# Side-chain substitutions in a minibinder against an archaeal haloacid dehalogenase-like hydrolase

The site on this archaeal haloacid dehalogenase-like hydrolase posed a mixed chemical problem. A binder had to satisfy the backbone hydrogen-bonding groups of a strand, cover nonpolar side chains and accommodate charged residues nearby. All structures and outcomes described here are computational predictions rather than experimental results.

Target sequence: MVYQNYIFDFGSTVADLTNGYRIAYTTAFQHFDMPFDVSKEKEYYGMPLDVLFSKYHRGCTCMYRDFVTMLMSTYDRNVIAGTTIYADAGRCIAMLHGIGCRLGIVSDSYEQHIHQILGEFGLGKMFSSVVGAERMALRRPHPYCLDLCLREMGSERTNTLVVSSNPKDIEMGRQAGWTPPSSTEEGR

Starting minibinder, 67 residues: MEIELDENEEYVLLYIDENGNLVIKIVSAKELKELVKKIKEKKGKKNRMLIVGPAKPKPGEVPVVKV

Predicted structure:
């Protein structure tokens, strides 16, 4: 058969995280006197937090840890209530698992939040691997997380499909398709 | 952001139909374009799990499908 292994991005692919993120980001922005422009909210969510804070906070960068603490604690309180699973994604995942496919997640979201959400919606046992921000030693498009996820799934790249709405995953797939030389680190 | 299709290649199409069934088909690029358009028109809403990949992936390749 063609594909036996499926690796999903999480946000915007499996789950709609927007409401939870909006609550957390608007709360932290307001507390730290950062103007929140709703027309740019997707830019905020796609930015590393240190870059975001440096760009929009006019005070001392020493406040960064307090910013992250407030943002994360607010999100923690709202992760379940602020998240939905796309109905066709949940159904697809359950059916793929039911026919014996191996499933994984690679996401910029924290694994703890992904596990909480999946548990709430009855999908937690369907994934053999969840690789999130906690274990992302090299960011996408580097294939580090792809290969870590595959290893935990007991799968090879052969017959594996990545399902995502994130452009960095498209590039990650191209890098994974290169026959690497014997070099050990980022060669280029 | 749409995947560039090669008319000389076949593709695997996966989606959830109106009855909630998983459908898996091997289709030509032409058939794929027609089926994707038809599936997107049915509800007038996003269908998140319209999954497309090459039917014969190259060794070592990990195709990425944008949904």
């Amino acid at each position: 058969m063609v594909y036996q292994n499926y690796i999903f991005d999480f946000g915007s692919t499996v789950a709609d995280l927007t409401n939870g993120y909006r609550i957390a980001y608007t709360t932290a922005f307001q507390h730290f006197d950062m103007p929140f422009d709703v027309s740019k909210e997707k830019e905020y969510y796609g930015m590393p937090l240190d870059v975001l804070f440096s760009k929009y906070h006019r005070g001392c960068t020493c406040m960064y840890r307090d910013f992250v603490t407030m943002l994360m604690s607010t999100y923690d309180r709202n992760v379940i209530a602020g998240t939905t699973i796309y109905a066709d994604a949940g159904r697809c995942i359950a059916m793929l698992h039911g026919i014996g496919c191996r499933l994984g997640i690679v996401s910029d979201s924290y694994e703890q939040h992904i596990h909480q959400i999946l548990g709430e919606f009855g999908l937690g046992k369907m994934f053999s691997s969840v690789v999130g921000a906690e274990r992302m030693a090299l960011r996408r498009p580097h294939p580090y997380c792809l290969d870590l996820c595959l290893r935990e799934m007991g799968s090879e790249r052969t017959n594996t499909l990545v399902v995502s709405s994130n452009p960095k995953d498209i590039e990650m797939g191209r890098q994974a398709g290169w026959t690497p030389p014997s070099s050990t680190e980022e060669g280029r | 952001m749409e995947i560039e299709l090669d008319e000389n290649e076949e593709y695997v199409l996966l989606y959830i139909d109106e009855n909630g069934n998983l459908v898996i088909k091997i289709v030509s690029a032409k058939e794929l374009k027609e089926l994707v358009k038809k599936i997107k028109e049915k509800k007038g809403k996003k269908n998140r799990m319209l999954i497309v990949g090459p039917a014969k992936p190259k060794p070592g390749e990990v195709p990425v499908v944008k949904v």

In the starting model, binder residues 63 to 67 ran along target V162 to S164, while binder R48 and M49 lay against the region around target D88. Binder V12, L14, I16 and L22 covered the target's N-terminal segment and the helix bearing C92. A script chose the substitutions, and each mutant was built from and compared with the incumbent, the best design up to that point.

(1) Binding-wise, the L22V mutant was predicted to be impaired. Binder L22, on the second strand, had packed against target M95 and L96, whereas valine touched R91 and M95. Binder I16 also lost target C92. The shorter side chain probably covered this nonpolar helix face less well, despite new contacts elsewhere.

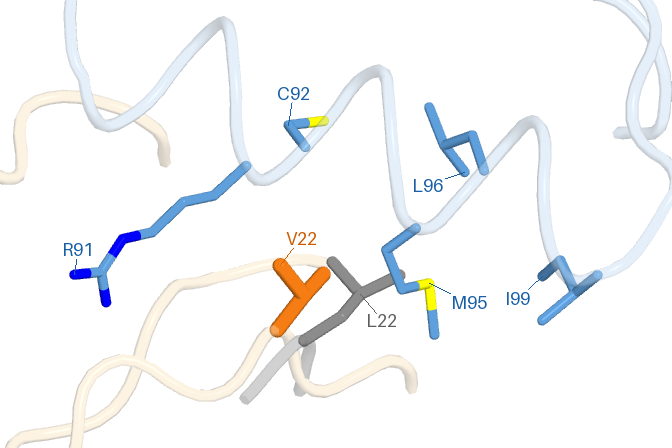
L22V beside target R91, C92, M95, L96 and I99, with the old side chain gray, the new one orange and target residues blue. Only one of the repeated predictions is pictured each time, with dashes for its possible hydrogen bonds; a bond that most other predictions lack is treated as absent in the text.

(2) Introduced into this binder, G60R was a predicted setback for binding. The loop glycine had only grazed target R157, A176 and G177, and the mutant could not be placed reliably. The loop may need glycine's flexibility, although no contacts were available to test this.

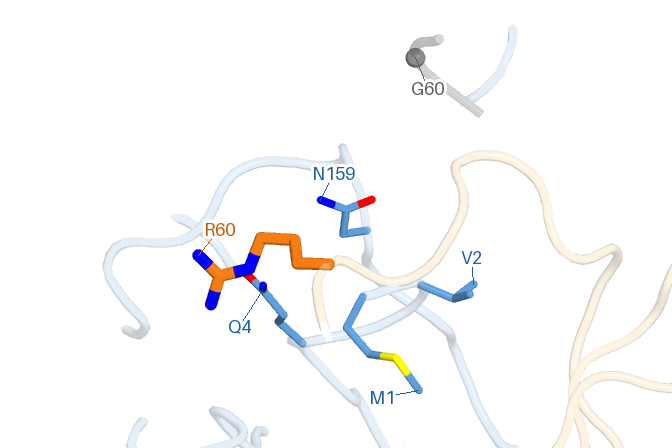
G60R, with the mutant laid onto the earlier pose, near target M1, V2, Q4 and N159.

(3) The computed affinity of the G44S/R48P mutant, set against the incumbent, came out about even. Binder loop position 44 had no persistent target contact with either residue. Binder R48 had hydrogen-bonded to target S12, Y86 and D88, while proline merely brushed D88. These bonds apparently brought little net benefit, unless G44S compensated.

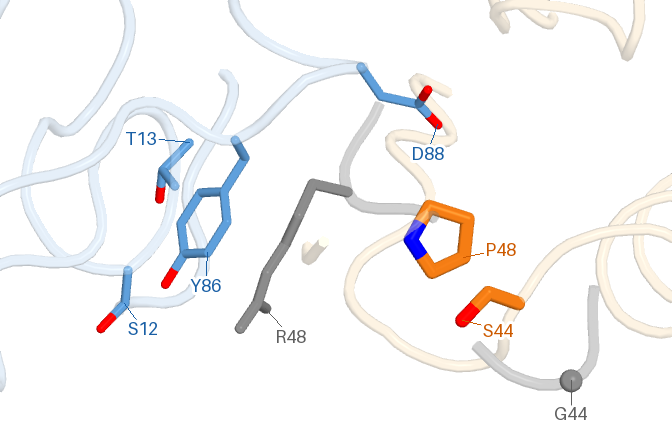
R48P and G44S, with target S12, T13, Y86 and D88.

(4) In modelled binding, the R48K mutant was improved. Lysine kept the packing on target Y86 and the backbone hydrogen bond to D88, but lacked arginine's bonds to S12 and Y86. Binder K43 gained a salt bridge with target D88, N47 packed on D88, and M49 reached target V163. The slimmer cation may have let the loop settle more closely. This mutant became the incumbent.

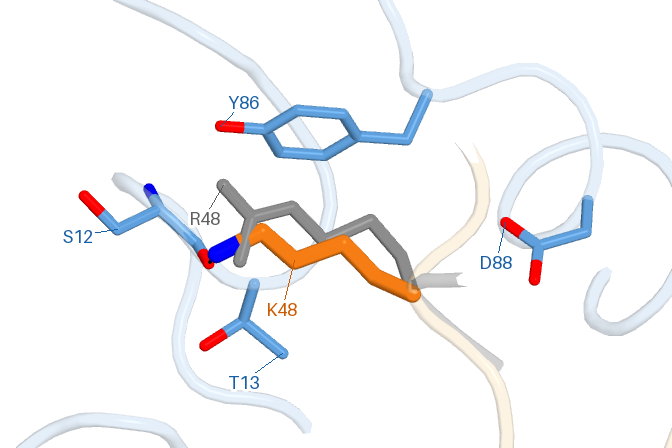
R48K beside target S12, T13, Y86 and D88.

(5) Introduced together, L5I and V52I were a setback for predicted binding. Binder loop position 5 stayed clear of the target, and strand position 52 lost its marginal contact with target L161. The backbone hydrogen bond from binder G60 to target T158 also disappeared. The effect seemed indirect and could not be assigned to either substitution.

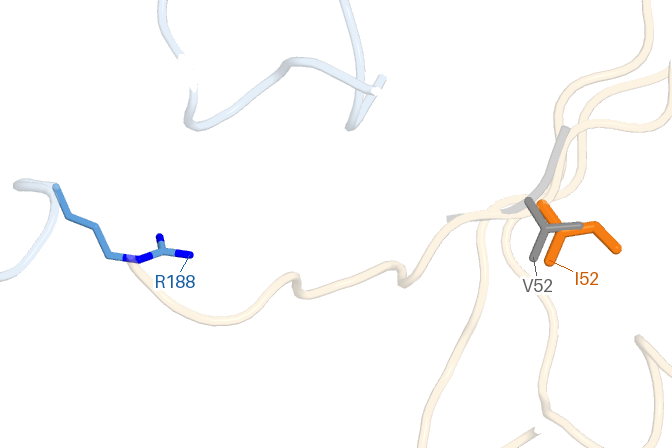
V52I with target R188.

(6) The predicted affinity of the I16L/P63I mutant fell far behind the incumbent's. At binder strand position 16, leucine retained target D88 and R91 but lost C92. At loop position 63, isoleucine kept target L161 and the backbone pairing with V162 but lost Y3 and W178. Binder K48 also released target Y86 and D88. Either change in shape could have loosened the fit.

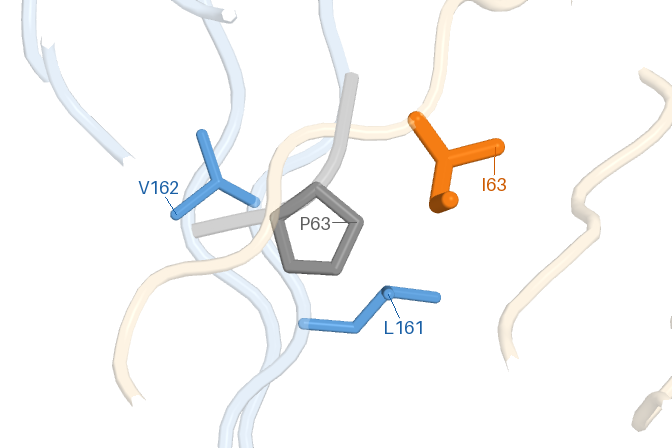
P63I, with the old binder laid onto the new pose, beside target L161 and V162.

(7) Binding-wise, the M49Q mutant was computed to be severely impaired. This binder loop methionine had packed among target F8, T13, D88, A89, C92 and V163, and the mutant had no dependable pose. Glutamine is similar in length, so the likely cost was placing a polar amide in a largely nonpolar pocket.

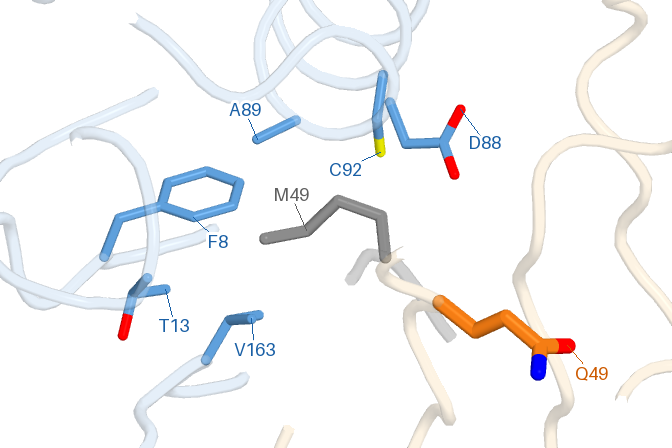
M49Q among target F8, T13, D88, A89, C92 and V163.

(8) In this binder, L14Y was predicted to be a neutral change. Tyrosine preserved the first strand's packing on target Y6 and added a hydrogen bond to it. Meanwhile, binder M49 lost target T13 and V163, and binder I51 lost target L161, which may have offset the gain.

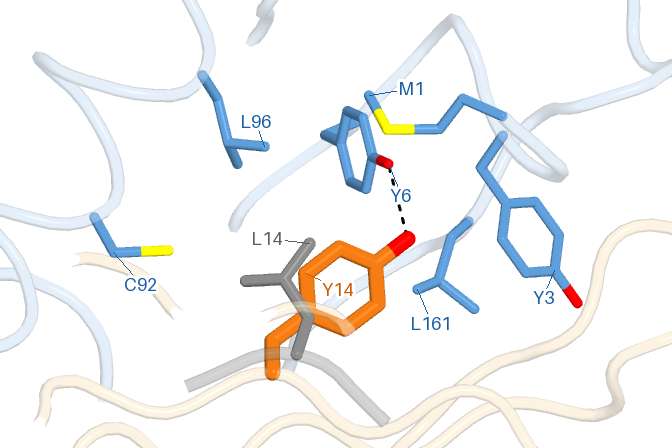
L14Y near target Y3, Y6, C92, L96 and L161.

(9) The modelled affinity of the P63A/V67L mutant came out behind. Binder A63 still paired with target V162 but no longer touched Y3 or W178. At the binder's C-terminus, valine had packed on target T13, V163 and S164 and paired with the S164 backbone, whereas leucine only skimmed T13 and S165. Both ends of the paired segment lost contacts, so either substitution could have been responsible.

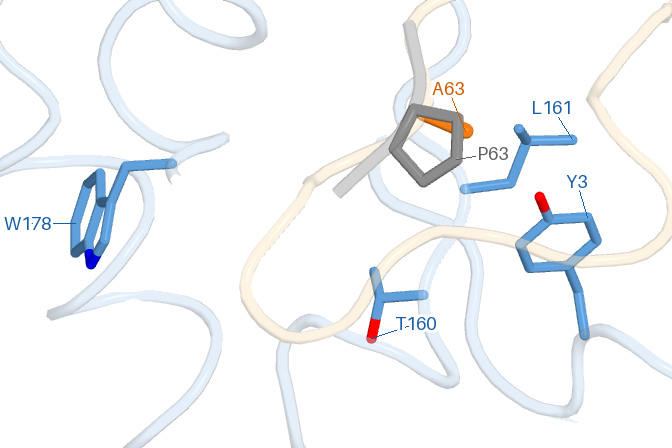
P63A beside target Y3, T160, L161 and W178.

(10) In predicted binding, the E4H mutant was essentially unchanged. Both binder loop residues lay at the fringe of the interface, near target P181 and S182. Backbone pairing with target S164 passed from binder V67 to K66, suggesting an exchange with little net effect.

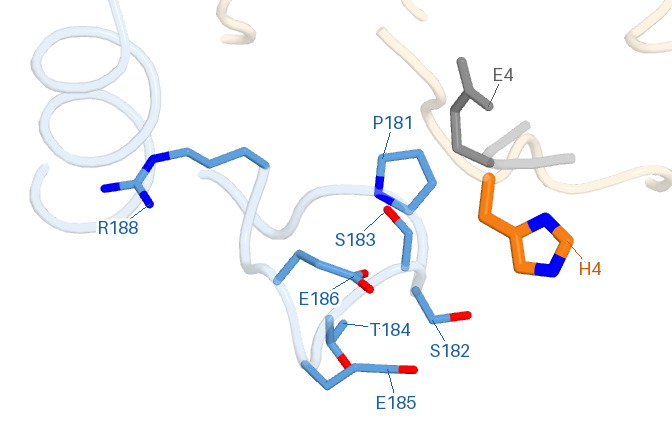
E4H near target P181, S182, S183 and E186.

(11) Together, L22I and V64F were a large predicted setback for binding. Binder L22 had rested on target M95, and V64, on the fourth strand, had sat among target V162, D169, I170 and W178. No reliable pose emerged. Phenylalanine may have overfilled the valine's site, but L22I could also have contributed, since L22V had likewise introduced β-branching and fared poorly.

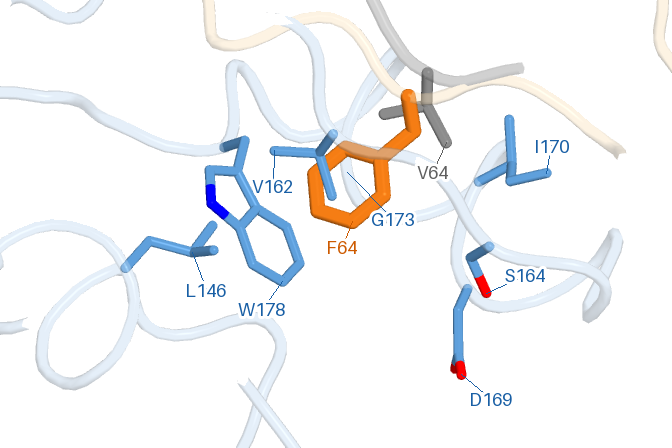
V64F among target L146, V162, D169, I170 and W178.

(12) The computed affinity of the A55V mutant trailed the incumbent's. This binder loop position hardly reached target V2 with either residue. Farther away, binder G60 and V62 gained backbone hydrogen bonds, while K43 and N47 lost target D88 and K48 lost target Y86. The local contacts did not explain the result.

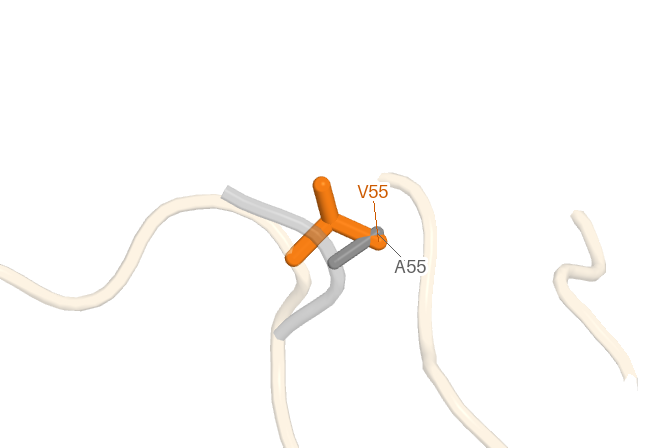
A55V, with no target residue close enough to be drawn.

(13) Binding-wise, the E61R mutant was predicted to be impaired. The binder loop glutamate had packed on target W178, whereas arginine lay against G177. Binder N47 and K48 also lost their contacts around target Y86 and D88. The long cation may have shifted the binder, although the contacts did not establish a role for charge.

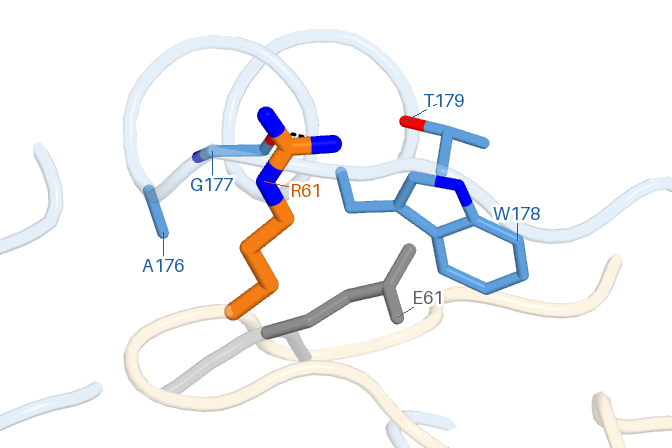
E61R beside target A176, G177, W178 and T179.

(14) Introduced into the fourth strand, V65L was a large setback for modelled binding. Binder V65 had packed on target L161 and paired with the backbones of V162 and S164. Leucine packed on V163 instead and lost the S164 bond, while binder K48 and G60 lost backbone bonds to target D88 and T158. Disturbed strand pairing was a plausible cause.

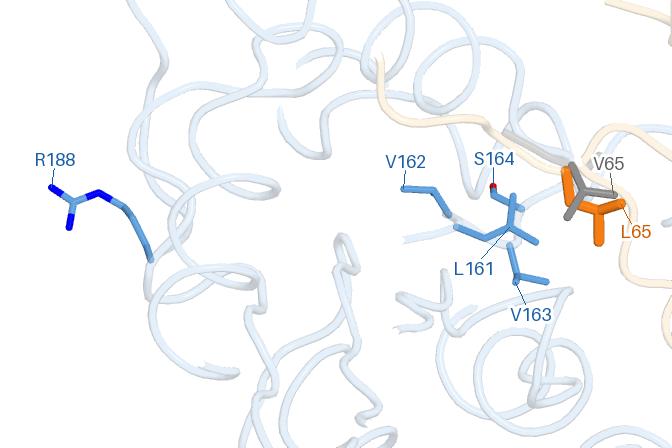
V65L beside target L161, V162, V163 and S164.

(15) The predicted affinity of the N47Q/V67Q mutant came out far behind. Binder N47 had packed on target D88, and V67 on target T13, V163 and S164. The mutant's placement was uncertain. A polar side chain may have suited the terminal valine's site poorly, but its effect could not be separated from that of N47Q.

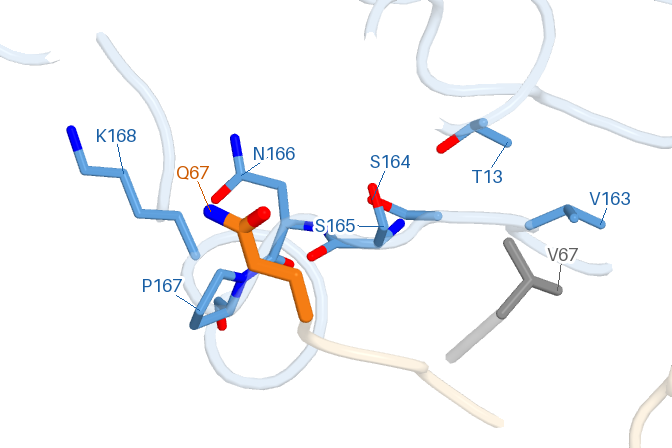
V67Q, with the mutant laid onto the earlier pose, near target T13, V163, S164 and S165.

(16) In computed binding, the K66I mutant was improved. On the binder's fourth strand, lysine had packed only on target I170, whereas isoleucine also covered S164, S165 and P167. A nonpolar, β-branched residue favors strand geometry and probably fitted this surface better, outweighing the loss of the salt bridge between binder K43 and target D88. K66I was carried forward with R48K.

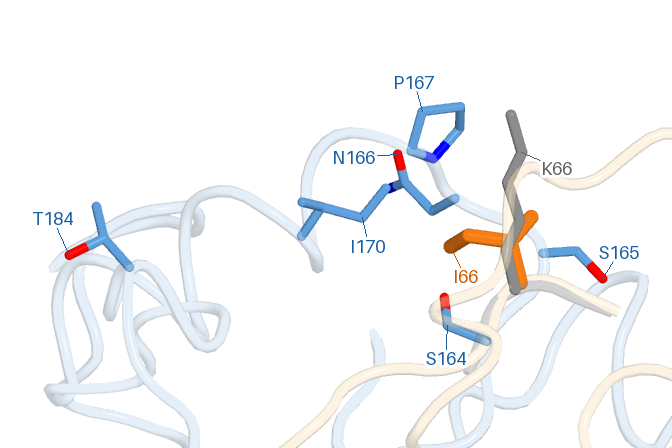
K66I beside target S164, S165, P167 and I170.

(17) Introduced together, E61S and V65W were a predicted improvement for binding. Serine gave up glutamate's hydrogen bond to the target T179 backbone but touched G177 as well as W178. Tryptophan lost valine's packing on target L161 and V163 yet, unlike leucine, preserved pairing with both V162 and S164. Binder K46 and V62 gained backbone bonds to target A87 and A176, respectively. Improved backbone complementarity may explain the result, though neither substitution was isolated. Both entered the incumbent.

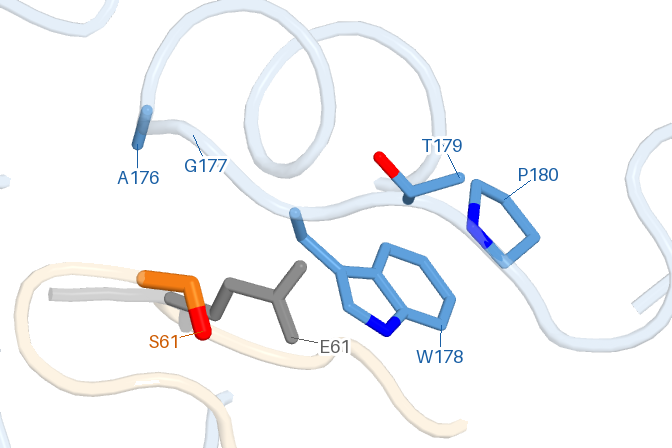
E61S beside target A176, G177, W178 and T179.

(18) The modelled affinity of the K48N/M49P mutant came out behind. Binder K48 had engaged target S12, Y86 and D88, but asparagine scarcely touched D88. Proline at binder position 49 retained packing on target D88 and C92 while losing T13, A89 and the backbone bond to D88. Its short ring and missing amide hydrogen were plausible liabilities, although K48N may have shared the cost.

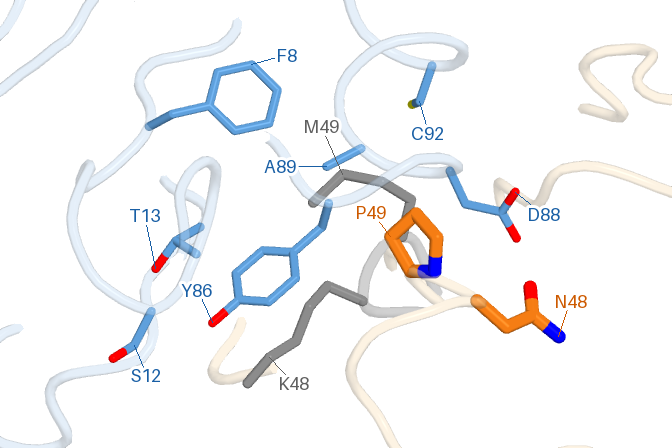
M49P and K48N near target S12, T13, Y86, D88, A89 and C92.

The best design overall carried R48K, E61S, V65W and K66I. Its interface was modelled with confidence, and it was predicted to bind far better than the starting design.

Final sequence: MEIELDENEEYVLLYIDENGNLVIKIVSAKELKELVKKIKEKKGKKNKMLIVGPAKPKPGSVPVWIV

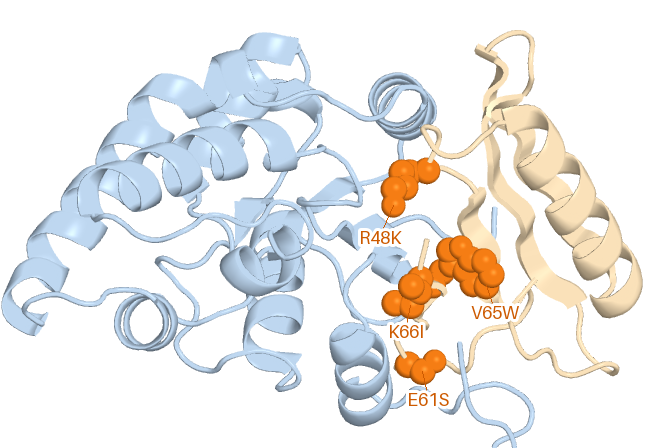
The final complex, with the target pale blue, the binder pale orange and side chains that differ from the start shown as orange spheres.

The predictions favored a binder whose residues 63 to 67 paired with the backbone of target V162 and S164. Within that segment, they supported isoleucine at 66 against target P167 and I170, and tryptophan at 65 when accompanied by serine at 61. Binder P63, V64 and V67 appeared worth retaining, although their replacements were tested only in combinations.

Around target D88 and C92, the predictions favored nonpolar methionine at binder position 49 and lysine over arginine at 48. Leucine was preferred to valine at 22, facing target M95 and L96, while position 14 accepted leucine or tyrosine against target Y6. The models argued most strongly against glutamine at binder position 49 and leucine at 65, and also against arginine at 60 or 61 and valine at 55. Added hydrogen bonds alone did not ensure better predicted binding.